Student: The target is the HTH-type transcriptional regulator MhqR from Bacillota: MAENLSLKAFVVLMKSSKTIQERVKQDIQSYGMKTSEFAILETLFHKGRQTVRQISEAVLINTGSITYVIDKLETKGLLEREHCKEDRRVVYIQITNKGTELMQEIFPKHQQVIEDLFEGVSKEDMRVVIETLKKVGLKA

The starting binder is a nanobody: QLQLVESGGGLVQAGGSMRLSCAASRNIQFASVGWHRQAPGKQRELVAKIYKDDTEYADSVKGRFTISRDNTKNTVYLQMNSLKVEDTAVYYCAAEPGYDDDPYWGQGTQVTVSS

Here is the predicted structure of the unmutated complex.
């Protein structure tokens, strides 16, 4: 009637997401890293070794693109491939000591940037946002 | 892969104390870590949560339970004092590392409070 709240919420969500993603990209670039590289290292750093498929599901990158980025990170010595002893056709990806040391240095800085994005927003409001967005975008 | 192992549960008399430990197989200093409990026939409920130095407690345990962490041991503790029969439950450790919003769960440890 007076306004379409669904359309307004959609536009606000999409515009805010764009702004936040650009700020996150700028932060990651300040560490000399591409967003795709950081996403893969972040996943391995926190979850431990993963298959390519598990990484792809976590970072929302096409499998073809993810293999290229994994190769690049392997060349940099930040991750490595390991074949499963029980099934040699299974290949795990794991972070190296060099990659771990890098992530231990940069992840706290990145985490602070994410926290700063929400400065001035109460914990109650953040909980409402999380629950609402789960209902809208993650209800499968 | 991140694994969580709870320990320290058992039988205790009402009014007593007990400390639970949750040992992680990987660094959890950047994670939000919590204790949940599930009594028979009830839904699992949050008991306490810690992120850095920030803590949160369920109303039913405030003033009696204290959550703390030791990042050098990748371990989170739940100190439970003034235990009541209604605190009887399986206690689970849960961790939310990095960007992942799906918690990793431990297998649980039984706490039984007798009158």

How does it sit on the target?

Tutor: All structures and outcomes here are computed predictions about the interface, not measurements. Numbering runs sequentially along each chain, without an antibody scheme.

In CDR1, Phe30 rests against the target's Phe45, Phe107, Pro108 and Gln111, while Arg26 hydrogen-bonds to the target backbone. In CDR2, Tyr51 hydrogen-bonds to target Gln111 and Glu115, and Lys52 forms a salt bridge with that glutamate. CDR3 lies against target Glu42, His46, Lys47 and His110.

Student: What does Y99H do in CDR3?

Tutor: This mutant is predicted to bind about as well, so the start remains the working design. Tyr99 lies against target Glu42 and His110 and hydrogen-bonds to both, reaching Glu42 through its backbone. Histidine only grazes target Gln111. Binder Phe30 also loses a hydrogen bond, but a new salt bridge from Asp101 to target Lys134 may compensate.

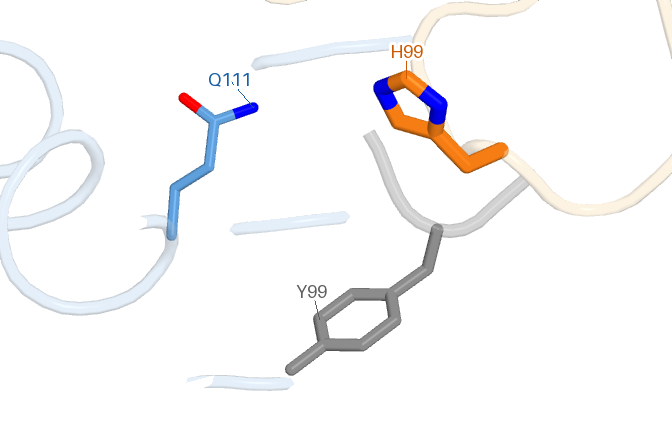
Y99H near target Gln111, with the old side chain gray, the new one orange and target residues blue. Dashes in these pictures mark polar contacts in a single prediction; a bond that most other predictions lack is treated as absent in the text.

Student: And Y99I?

Tutor: It is predicted to bind worse. Branched isoleucine has neither the ring nor the hydroxyl that tyrosine brings to target Glu42 and His110. The mutant cannot be placed reliably, so its own contacts are unknown.

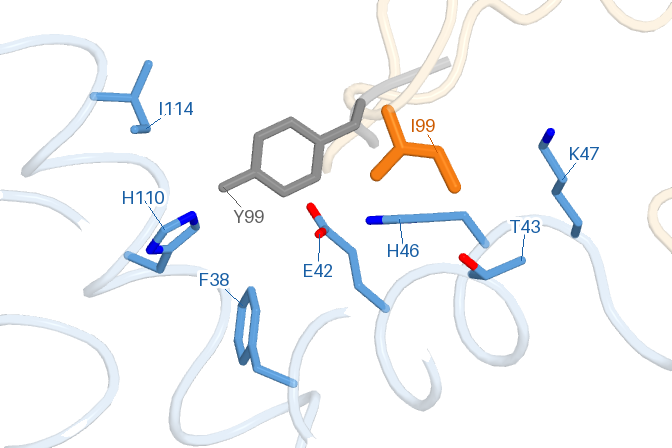
Y99I with target residues including Phe38, Glu42 and His110.

Student: What about G98E, next door?

Tutor: That is a poorer predicted binder. Gly98 just brushes target Glu42, His46 and Phe107. No dependable pose emerges, but glutamate may crowd this spot, and its charge could repel Glu42.

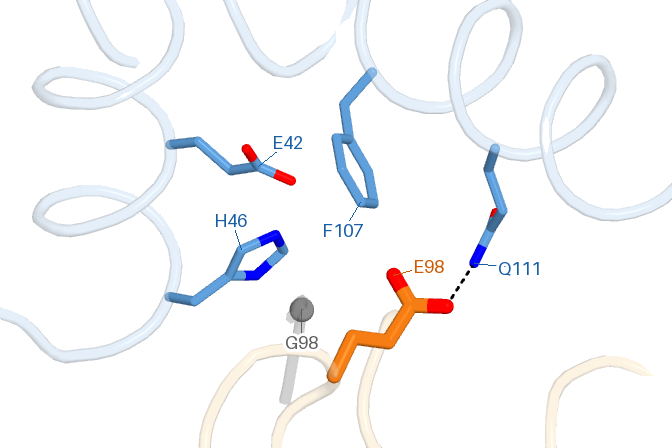
G98E beside target Glu42, His46, Phe107 and Gln111.

Student: How does Y99F fare?

Tutor: It is predicted to bind worse, with an uncertain pose. Only the hydroxyl is removed, the group that can hydrogen-bond to target His110. Since histidine is tolerated and the two nonpolar replacements are not, this position may favor a ring with a polar group.

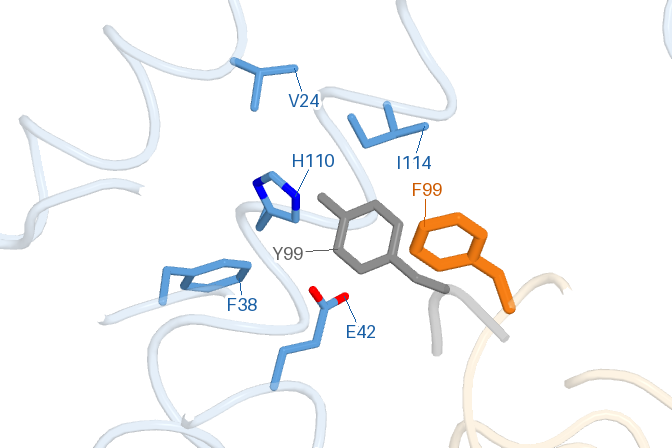
Y99F with target Val24, Phe38, Glu42, His110 and Ile114.

Student: Suppose R26Y, D54W, P97K and G98K come together?

Tutor: The combination makes a poorer predicted binder. It touches all three loops, replacing Arg26 at the target backbone, Asp54 near target Lys123, and Pro97 and Gly98 by target His46. The new contacts are unclear, and no single change can be blamed.

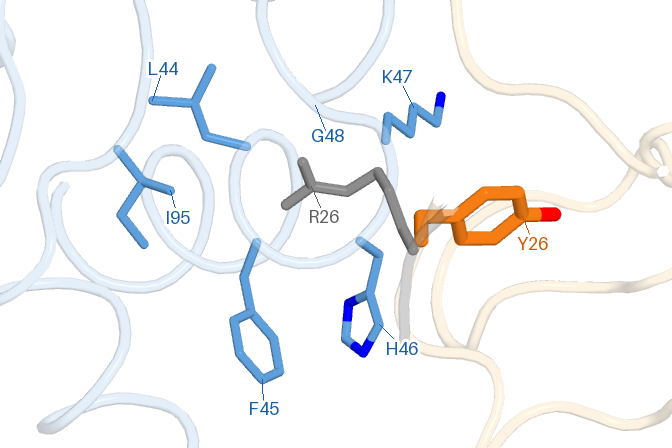
R26Y with target residues including Leu44, Phe45 and Gly48.

Student: What happens with R26G?

Tutor: This mutant is predicted to bind far better and becomes the working design. Arginine hydrogen-bonds to the backbone of target Leu44 and Phe45 and leans on Gly48, whereas glycine only skims that stretch. Neighboring Asn27 now settles against target Phe45 with a backbone-to-backbone hydrogen bond, and Gln29 rests on target Gln104.

Some contacts go, including Leu2's hydrogen bond to target Lys47 and Glu56's salt bridge to target Arg127. Plausibly, a small, flexible residue lets the rest of CDR1 fit more closely, outweighing those losses.

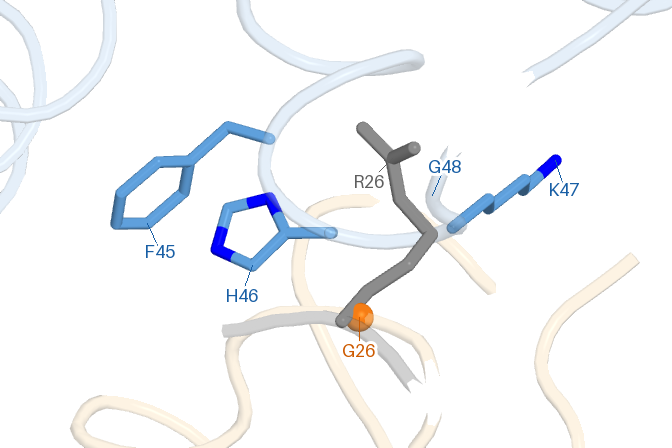
R26G beside target Phe45, His46, Lys47 and Gly48.

Student: With Gly26 in place, what does G98Y do?

Tutor: It gives a far poorer predicted binder. Where glycine hardly makes contact, tyrosine hydrogen-bonds to target Glu42 and His46 and presses against His46 and Phe107. However, binder Gln29 and Phe30 stop resting on target Gln104, and Phe30 loses its hydrogen bond to target Gln111. The ring seems to gain local contacts by displacing CDR1.

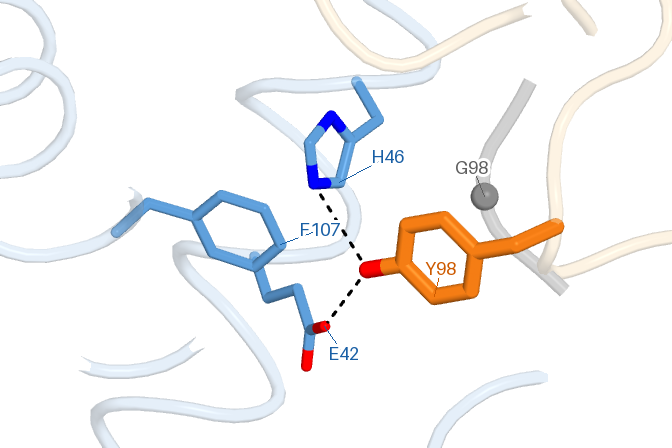
G98Y with target Glu42, His46 and Phe107.

Student: And F30L in CDR1?

Tutor: The mutant is predicted to bind worse. Leucine keeps the contacts with target Phe45, Phe107 and Pro108 and the backbone hydrogen bond to Gln111, but no longer lies against Gln104. Binder Tyr51 also loses its hold on target Gln111. A broad aromatic ring probably fills this largely nonpolar patch more fully.

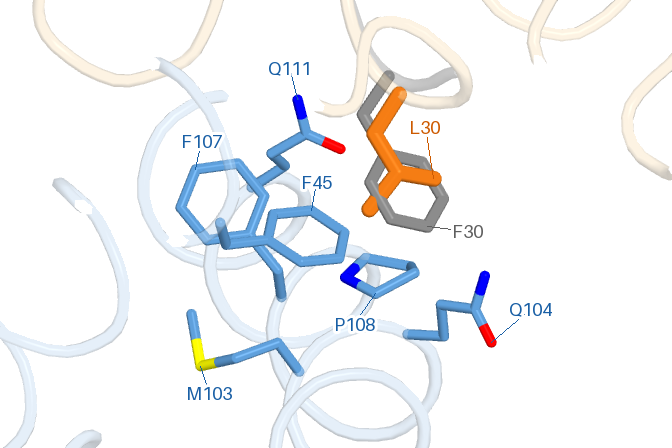
F30L with target residues including Phe45, Gln104, Phe107 and Pro108.

Student: What about Q29Y beside it?

Tutor: That one is predicted to bind far worse. Gln29 both touches and hydrogen-bonds to target Gln104, a natural pairing for two amides. The mutant's placement is unreliable, but a rigid, bulky ring may be unable to reproduce that fit.

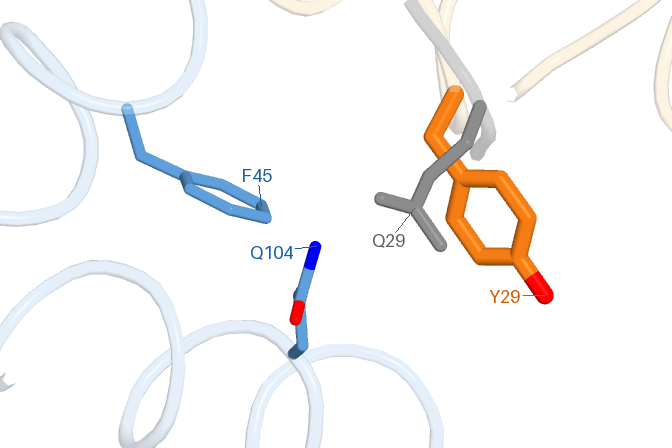
Q29Y near target Phe45 and Gln104.

Student: How does N27F compare?

Tutor: It is a poorer predicted binder. Phenylalanine keeps the backbone pairing with target Phe45 and lies against Phe45 and Thr100, but cannot make asparagine's side-chain hydrogen bond to the target backbone. Elsewhere, Gln29 loosens against target Gln104 and Asp101 lets go of target Lys134. These losses apparently outweigh new contacts from Asp54 and Tyr104 to target Lys123 and Lys47, respectively.

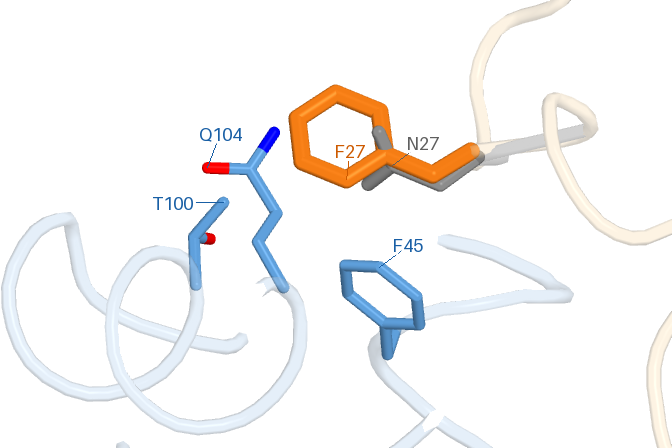
N27F with target Phe45, Thr100 and Gln104.

Student: What does D102W do in CDR3?

Tutor: It is predicted to bind far worse. In the working design, Asp102 forms a salt bridge with target Lys134, which uncharged tryptophan cannot do. Without a trustworthy pose, lost charge and added bulk are both possible causes.

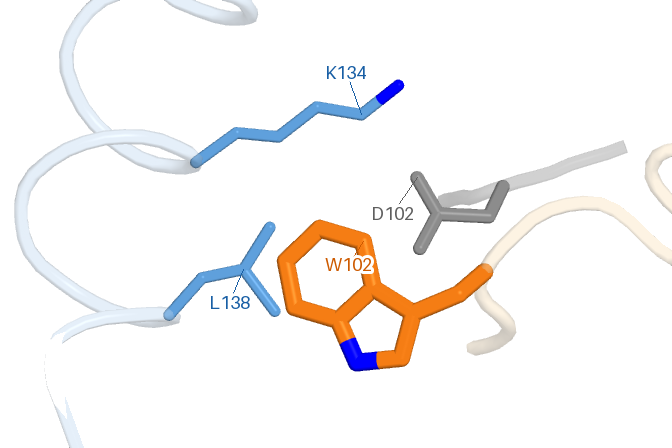
D102W near target Lys134 and Leu138.

Student: And P97V?

Tutor: This is a better predicted binder, so Val97 joins Gly26 in the working design. Proline and valine both rest on target His46, and the contacts do not explain the gain. Releasing proline's backbone constraint might help the loop settle.

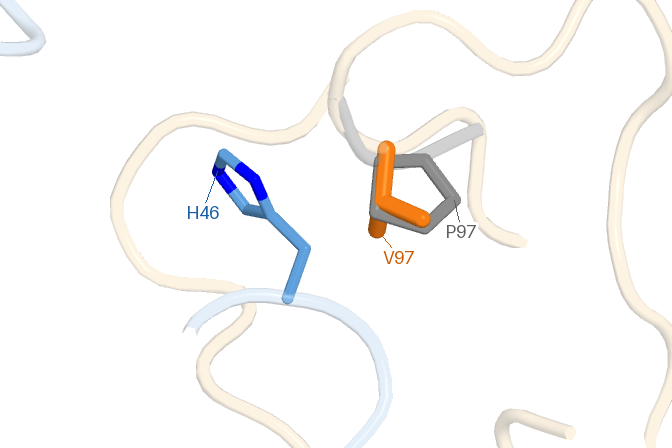
P97V beside target His46.

Student: What if N27E, F30W, G98S and D102P are combined?

Tutor: Together they make a far poorer predicted binder, with no reliable placement. They replace Asn27 and Phe30 against target Phe45, add a side chain at Gly98, and remove the charge that pairs with target Lys134. Other single changes at each position are also unfavorable, but the effects here cannot be separated.

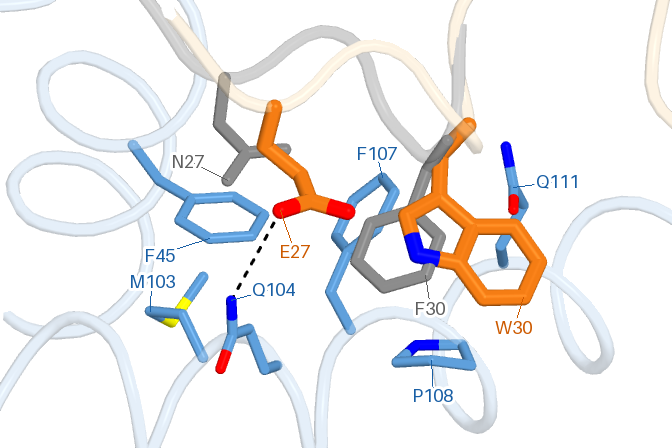
F30W and N27E with target residues including Phe45, Gln104, Phe107 and Gln111.

Student: What about G98I alone?

Tutor: It is predicted to bind far worse, and its contacts are uncertain. Acidic, aromatic and now aliphatic replacements all fall short of glycine beside target Glu42, His46 and Phe107. That suggests the loop needs glycine's small size or backbone freedom.

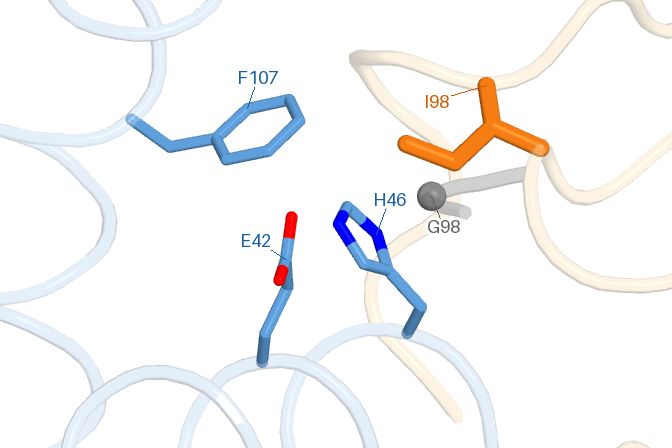
G98I with target Glu42, His46 and Phe107.

Student: How do D100S, D101T, P103A and Y104F fare together?

Tutor: The mutant is predicted to bind better, and all four changes enter the working design. Ser100 gives up aspartate's salt bridge to target Lys47, while Phe104 lies against that lysine, which tyrosine only grazes. Thr101 keeps the backbone hydrogen bond to target Lys134, and position 103 has no steady contact either way. A ring against lysine's nonpolar stem may help, but no change can take the credit alone.

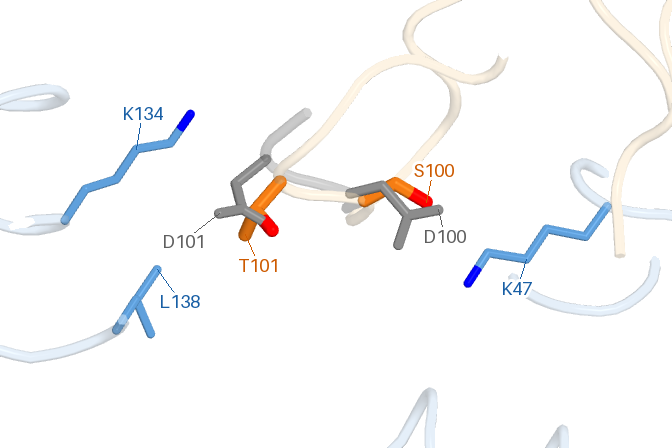
D101T and D100S with target Lys47, Lys134 and Leu138.

Student: Which design comes out best overall?

Tutor: The one carrying R26G, P97V, D100S, D101T, P103A and Y104F. It is predicted to bind far better than the start, with a confidently modelled interface. Its sequence is: QLQLVESGGGLVQAGGSMRLSCAASGNIQFASVGWHRQAPGKQRELVAKIYKDDTEYADSVKGRFTISRDNTKNTVYLQMNSLKVEDTAVYYCAAEVGYSTDAFWGQGTQVTVSS

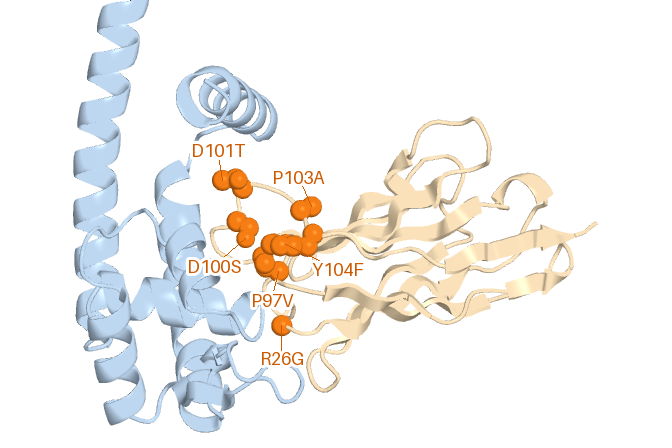
The final complex, with the target pale blue, the binder pale orange and side chains that differ from the start as orange spheres.

Student: So what does this target want from a binder?

Tutor: In CDR1, the predictions favor glycine at 26, the amides Asn27 and Gln29 against target Phe45 and Gln104, and aromatic Phe30 on the patch of target Phe45, Phe107 and Pro108. In CDR2, Tyr51 and Lys52 supply hydrogen bonds and a positive charge around target Gln111 and Glu115, though neither is varied here.

In CDR3, they favor valine at 97 against target His46, glycine at 98, a ring with a polar group at 99, and acidic Asp102 facing target Lys134. Ser100, Thr101, Ala103 and Phe104 are supported only as a set, with Phe104 joining framework Leu2 at target Lys47.

They argue against bulk at 98, purely nonpolar side chains at 99, leucine at 30, and large aromatics at 27, 29 or 102.